The starting design is a nanobody that sits against an ATP-binding protein from Verrucomicrobiota, reaching it with all three CDRs and part of the framework. Every structure and outcome here is a computed estimate, and none has been measured.

Target (possibly a single domain): MAATAAYTIQGTLPELSRVAALMTSFLEEQETPPAAVFAANLALEEIVTNTIKYGLFPEVHPGISITVHALADQVELVIEDEAAAFDPFAMETPDTSIPLAERQVGGLGIHLIRNMLDTFSYERSGKRNIIRLTKRFS

Starting nanobody: EVQLVESGGGLVQAGGSLGLSCSASGLTFSNWNMGWYRQAPGKQREFVARIDIAGDTYYADTVKGRFTISRDNAKNTVYLQMNSLKPEDTAVYYCSSVHYGFGERWGQGTLVTVSS

Numbering is sequential along each chain, with no antibody scheme applied. The binder's CDR1 lies along target A85 and A90 to E92. CDR2 covers target F57, A84 and A85, with salt bridges to R124 and K127. From CDR3, Y100 settles among target E46, I47, N50, F86, P88 and I110.

## Step 1: R50H

R50H moves predicted binding sharply upward. In CDR2, arginine rests against target F57 and hydrogen bonds to the backbone of target Y54. Histidine keeps only the F57 contact. Elsewhere, binder K64 gains a salt bridge to target E59, while binder Y58 loses its hydrogen bond to target R124.

A compact, mostly neutral ring may suit this aromatic patch better than a long cation, though the contacts alone don't explain so large a gain. R50H becomes the incumbent.

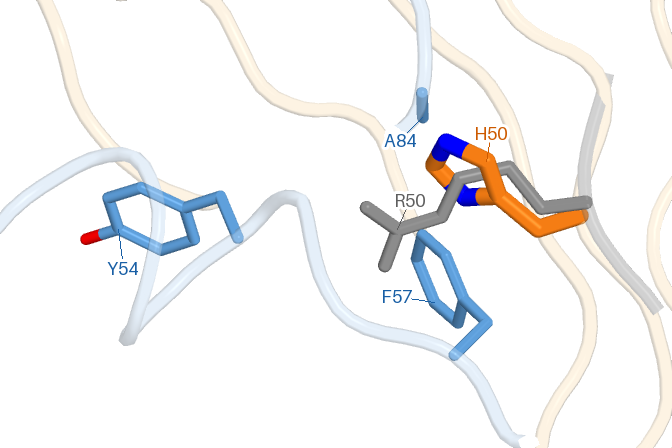
R50H near target Y54, F57 and A84, with the old side chain in gray, the new one in orange and target residues in blue. The close-ups each come from a single predicted structure, whose polar contacts are dashed; only those that persist from model to model count as bonds in the text.

## Step 2: N31S

For N31S, the computed call is neutral. This CDR1 asparagine leans on target A90 and hydrogen bonds to the backbone of M91, whereas the shorter serine only grazes them. Binder H99 also loses its hydrogen bond to the target A90 backbone. Neither bond seems to contribute much, and the incumbent stays.

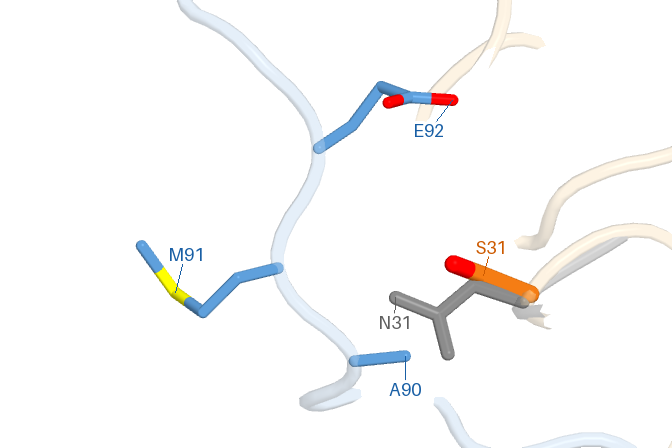
N31S beside target A90, M91 and E92.

## Step 3: Y100I

The Y100I variant is a weaker predicted binder than the incumbent. The CDR3 tyrosine contacts target N50, F86, D87, P88 and I110, and hydrogen bonds to the E46 backbone. Isoleucine merely brushes D87. Hydrophobicity alone apparently cannot replace the ring's reach and broad face, so Y100 stays.

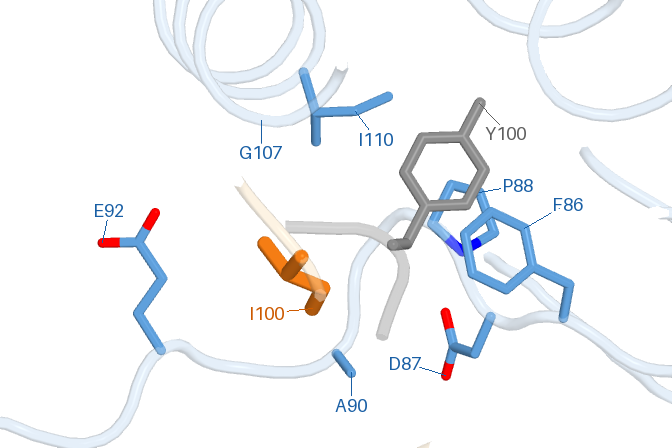
Y100I with target F86, D87, P88, A90, E92, G107 and I110.

## Step 4: Y100T

Y100T weakens predicted binding. Threonine still touches target N50, F86 and P88, and makes a backbone hydrogen bond with N50. It loses tyrosine's contacts with E46, D87 and I110, however, and the salt bridge from binder D52 to target R124 goes too. Again, a short, branched side chain seems to underfill the site, and the substitution is dropped.

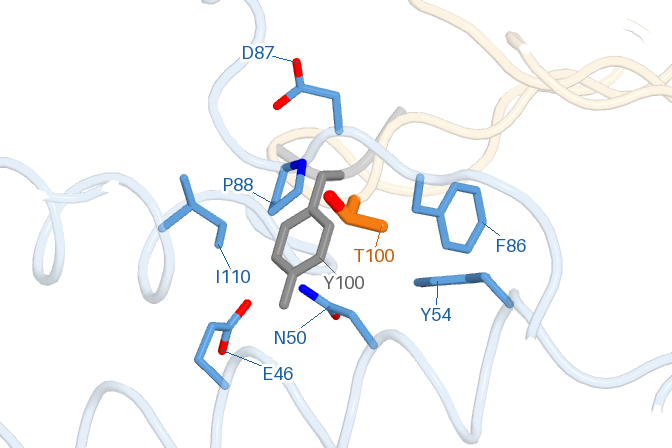
Y100T among target E46, N50, Y54, F86, D87, P88 and I110.

## Step 5: G101R

With G101R, predicted binding falls steeply. The CDR3 glycine sits lightly against target G106 and G107. Arginine reaches target H111 and hydrogen bonds to it, but binder K64 loses its salt bridge to target E59, and binder H99 and Y100 lose their hydrogen bonds to the target backbone. A large side chain probably disturbs how the loop seats, so glycine is kept.

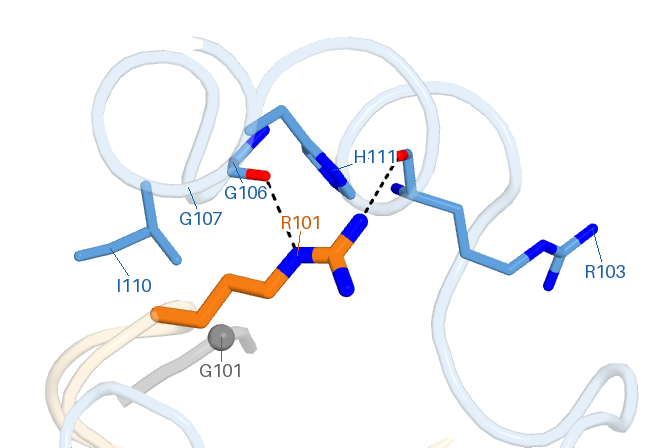
G101R near target R103, G106, G107, I110 and H111.

## Step 6: L27R

The computed verdict on L27R is strongly unfavorable. Leucine in CDR1 hardly contacts target E92. Arginine forms a salt bridge with it, while neighboring binder T28 loses its backbone hydrogen bond to the same glutamate. An exposed ion pair often buys little, and leucine may help hold CDR1 in shape. L27 remains.

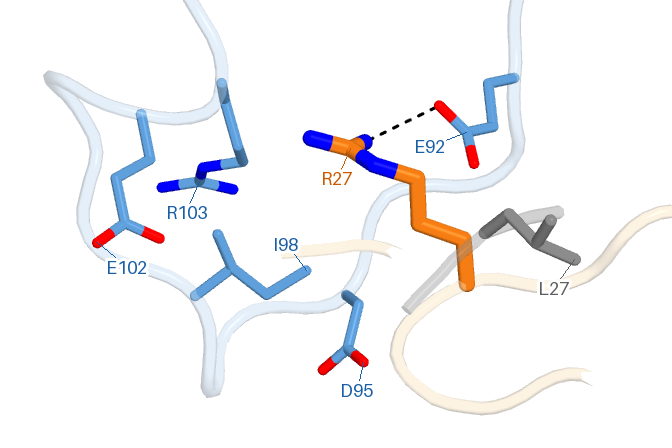
L27R with target E92, D95, I98, E102 and R103, the old binder laid onto the new pose.

## Step 7: N33L

The N33L variant is expected to bind far more weakly than the incumbent. The CDR1 asparagine hydrogen bonds to the backbone of target A85. With leucine, the complex cannot be modelled reliably, so there are no new contacts to compare. Leucine is similar in size but cannot satisfy a backbone polar group, which is a plausible cause. N33 is retained.

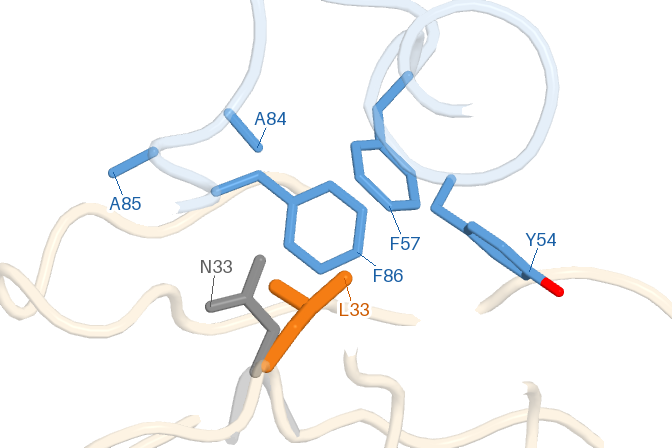
N33L near target Y54, F57, A84, A85 and F86, the variant laid onto the earlier design's pose.

## Step 8: F102V

F102V leaves predicted binding about where it was. At this CDR3 position, both phenylalanine and valine lie against target E92. The ring seems to offer little extra beside a glutamate, and the incumbent is unchanged.

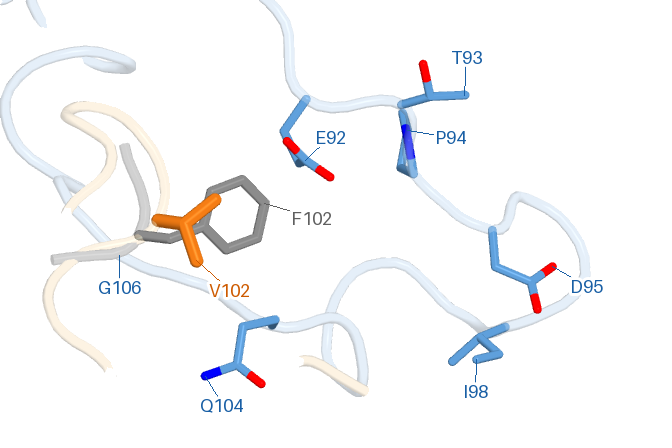
F102V with target E92, T93, P94, D95, I98, Q104 and G106.

## Step 9: H99G

H99G sends predicted binding upward. The CDR3 histidine hydrogen bonds to the backbone of target A90, while glycine only skims F86 and M91. The bigger change is a shift in pose: binder W32 now meets target M91 and I98, and binder I53 meets target F86. In exchange, hydrogen bonds are lost from binder T28, N31 and Y100 to target E92, M91 and E46, respectively.

Removing the side chain plausibly makes room for hydrophobic packing that outweighs those bonds. The incumbent is now R50H/H99G.

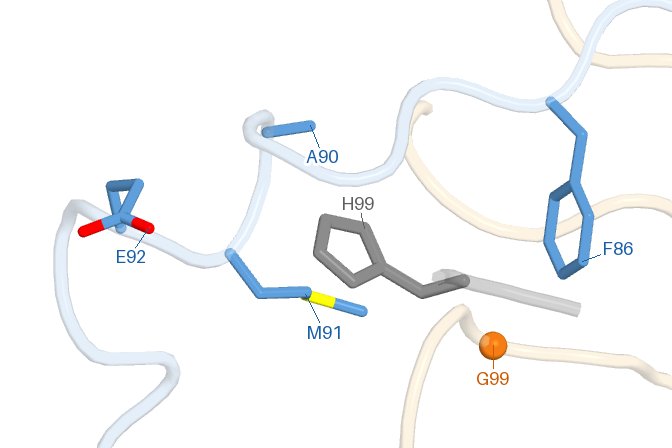
H99G beside target F86, A90, M91 and E92.

## Step 10: H50R

The reversion H50R is judged strongly unfavorable for predicted binding. Both side chains contact target F57, so the visible differences lie elsewhere. Binder W32 loses target I98, binder Y58 loses target V60, and binder Y59 loses its backbone hydrogen bond to target E59. The longer arginine may keep the surfaces from settling together. Histidine is preferred with either residue at 99, and it stays.

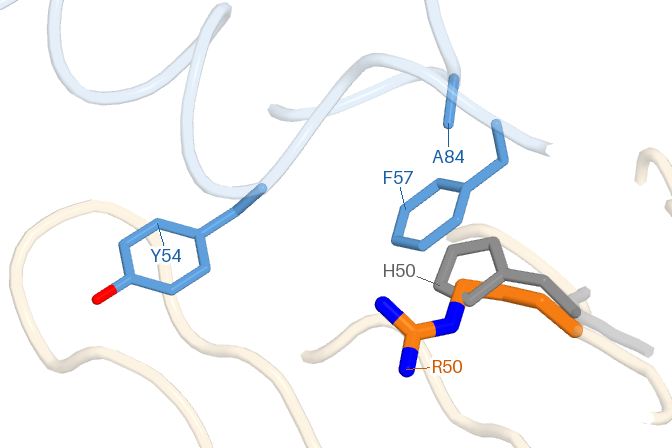
H50R near target Y54, F57 and A84.

## Step 11: F102V

On the R50H/H99G background, the F102V variant is a much weaker predicted binder than the incumbent. Phenylalanine now lies against target M91 and R103, while valine only grazes Q104. Binder Y100 and G101 gain hydrogen bonds to target E46 and N50, and binder Y59 loses its bond to target E59.

The same substitution was neutral in step 8. The shifted pose seems to have given the ring a job, since methionine and arginine both pair well with an aromatic face. F102 is kept.

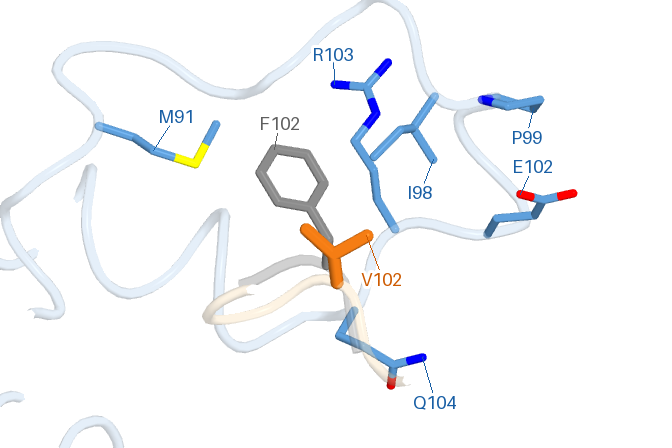
F102V with target M91, I98, P99, E102, R103 and Q104.

## Step 12: T28Y

T28Y lowers predicted binding. In this pose, the CDR1 threonine hydrogen bonds to target D95. Tyrosine finds no lasting contact, and the bond between binder Y59 and target E59 is lost. Its hydroxyl probably sits too far out to stand in for threonine's, so T28 remains.

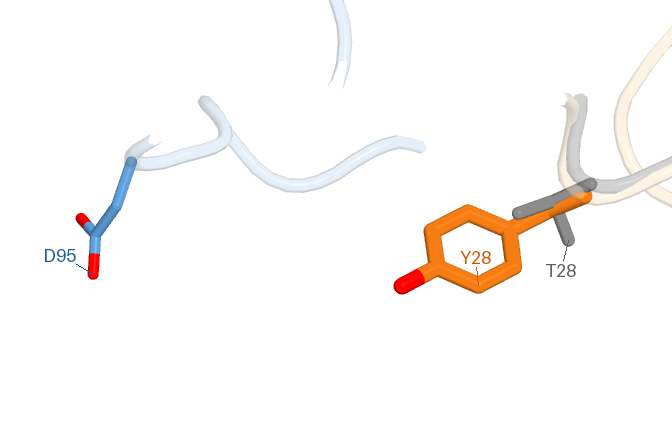
T28Y beside target D95.

## Step 13: F102S

For F102S, predicted binding goes sharply downward. Serine gives up phenylalanine's contacts with target M91 and R103 and holds no others consistently. As with valine, binder Y100 and G101 gain hydrogen bonds while Y59 loses one, and here binder W32 also loses target I98. Both replacements suggest that added polar contacts cannot make up for the ring. The incumbent stands.

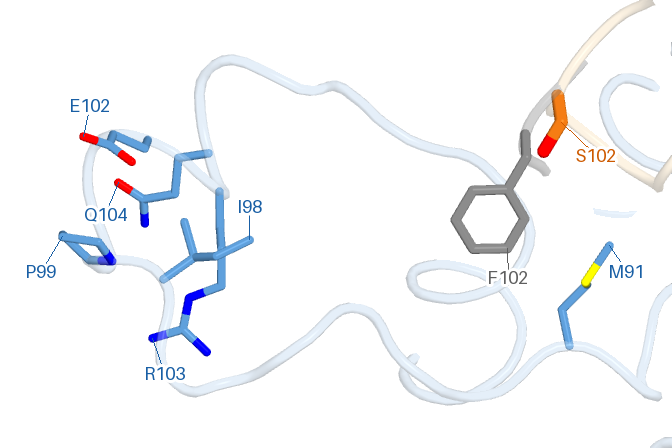
F102S with target M91, I98, P99, E102, R103 and Q104.

## Step 14: N31Y

The computed call on N31Y is strongly unfavorable. Asparagine and tyrosine both lie against target A90 and M91, so the contacts do not explain the drop. Since the smaller serine was tolerated, albeit in the earlier pose, bulk may be the problem. N31 stays.

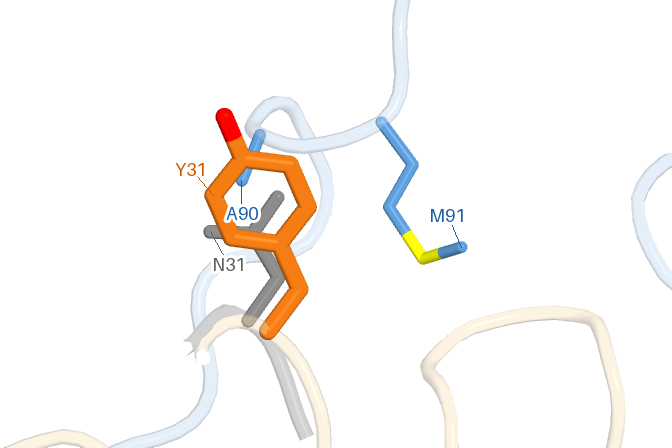
N31Y beside target A90 and M91.

## Step 15: Y100I

Tried on R50H/H99G, the Y100I variant is a far weaker predicted binder than the incumbent. Tyrosine still contacts target N50, F86, D87, P88 and I110, whereas isoleucine yields no trustworthy placement of the binder. Tyrosine has no E46 hydrogen bond in this incumbent, which suggests that its value lies mainly in filling the site. It is retained.

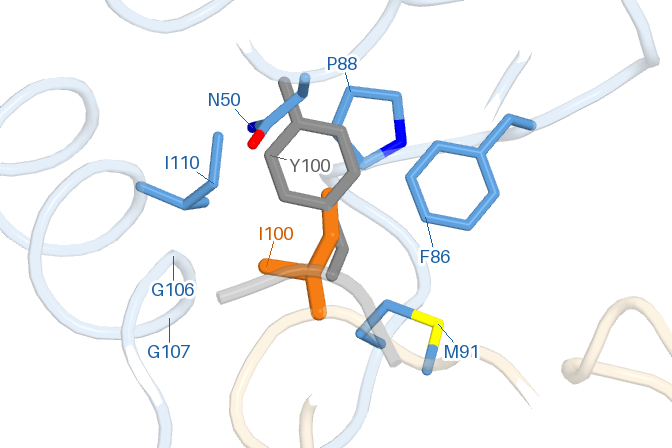
Y100I among target N50, F86, P88, M91, G106, G107 and I110.

## The final design and what the target wants

The best design is R50H/H99G, with a confidently modelled interface and much better predicted binding than the start.

Final nanobody: EVQLVESGGGLVQAGGSLGLSCSASGLTFSNWNMGWYRQAPGKQREFVAHIDIAGDTYYADTVKGRFTISRDNAKNTVYLQMNSLKPEDTAVYYCSSVGYGFGERWGQGTLVTVSS

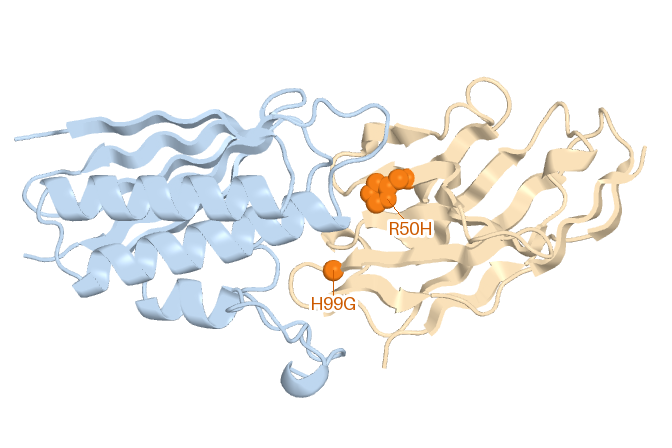
The final complex, with the target in pale blue, the binder in pale orange and the side chains that differ from the start as orange spheres.

The predictions favor aromatic side chains at two CDR3 positions: Y100 against target N50, F86, P88 and I110, and, once the pose has shifted, F102 against target M91 and R103. Around them, they favor glycine at binder 99 and 101, with G99 apparently letting W32 reach target M91 and I98.

Beside target F57, they prefer histidine to arginine at binder 50. In CDR1, they favor short polar side chains, with N33 bonding to the target A85 backbone, T28 bonding to target D95 and a small residue at 31. Binder D52 and D56 pair with target R124, K64 with target E59 and R105 with target E102, while F47, I53, Y58 and V98 add hydrophobic contact. None of these was varied, so their importance is untested.

The predictions argue against shrinking either CDR3 ring in the final design, putting tyrosine at 28 or 31, or making 33 hydrophobic. They also disfavor arginine at 27 and 101, even though each makes a new polar contact.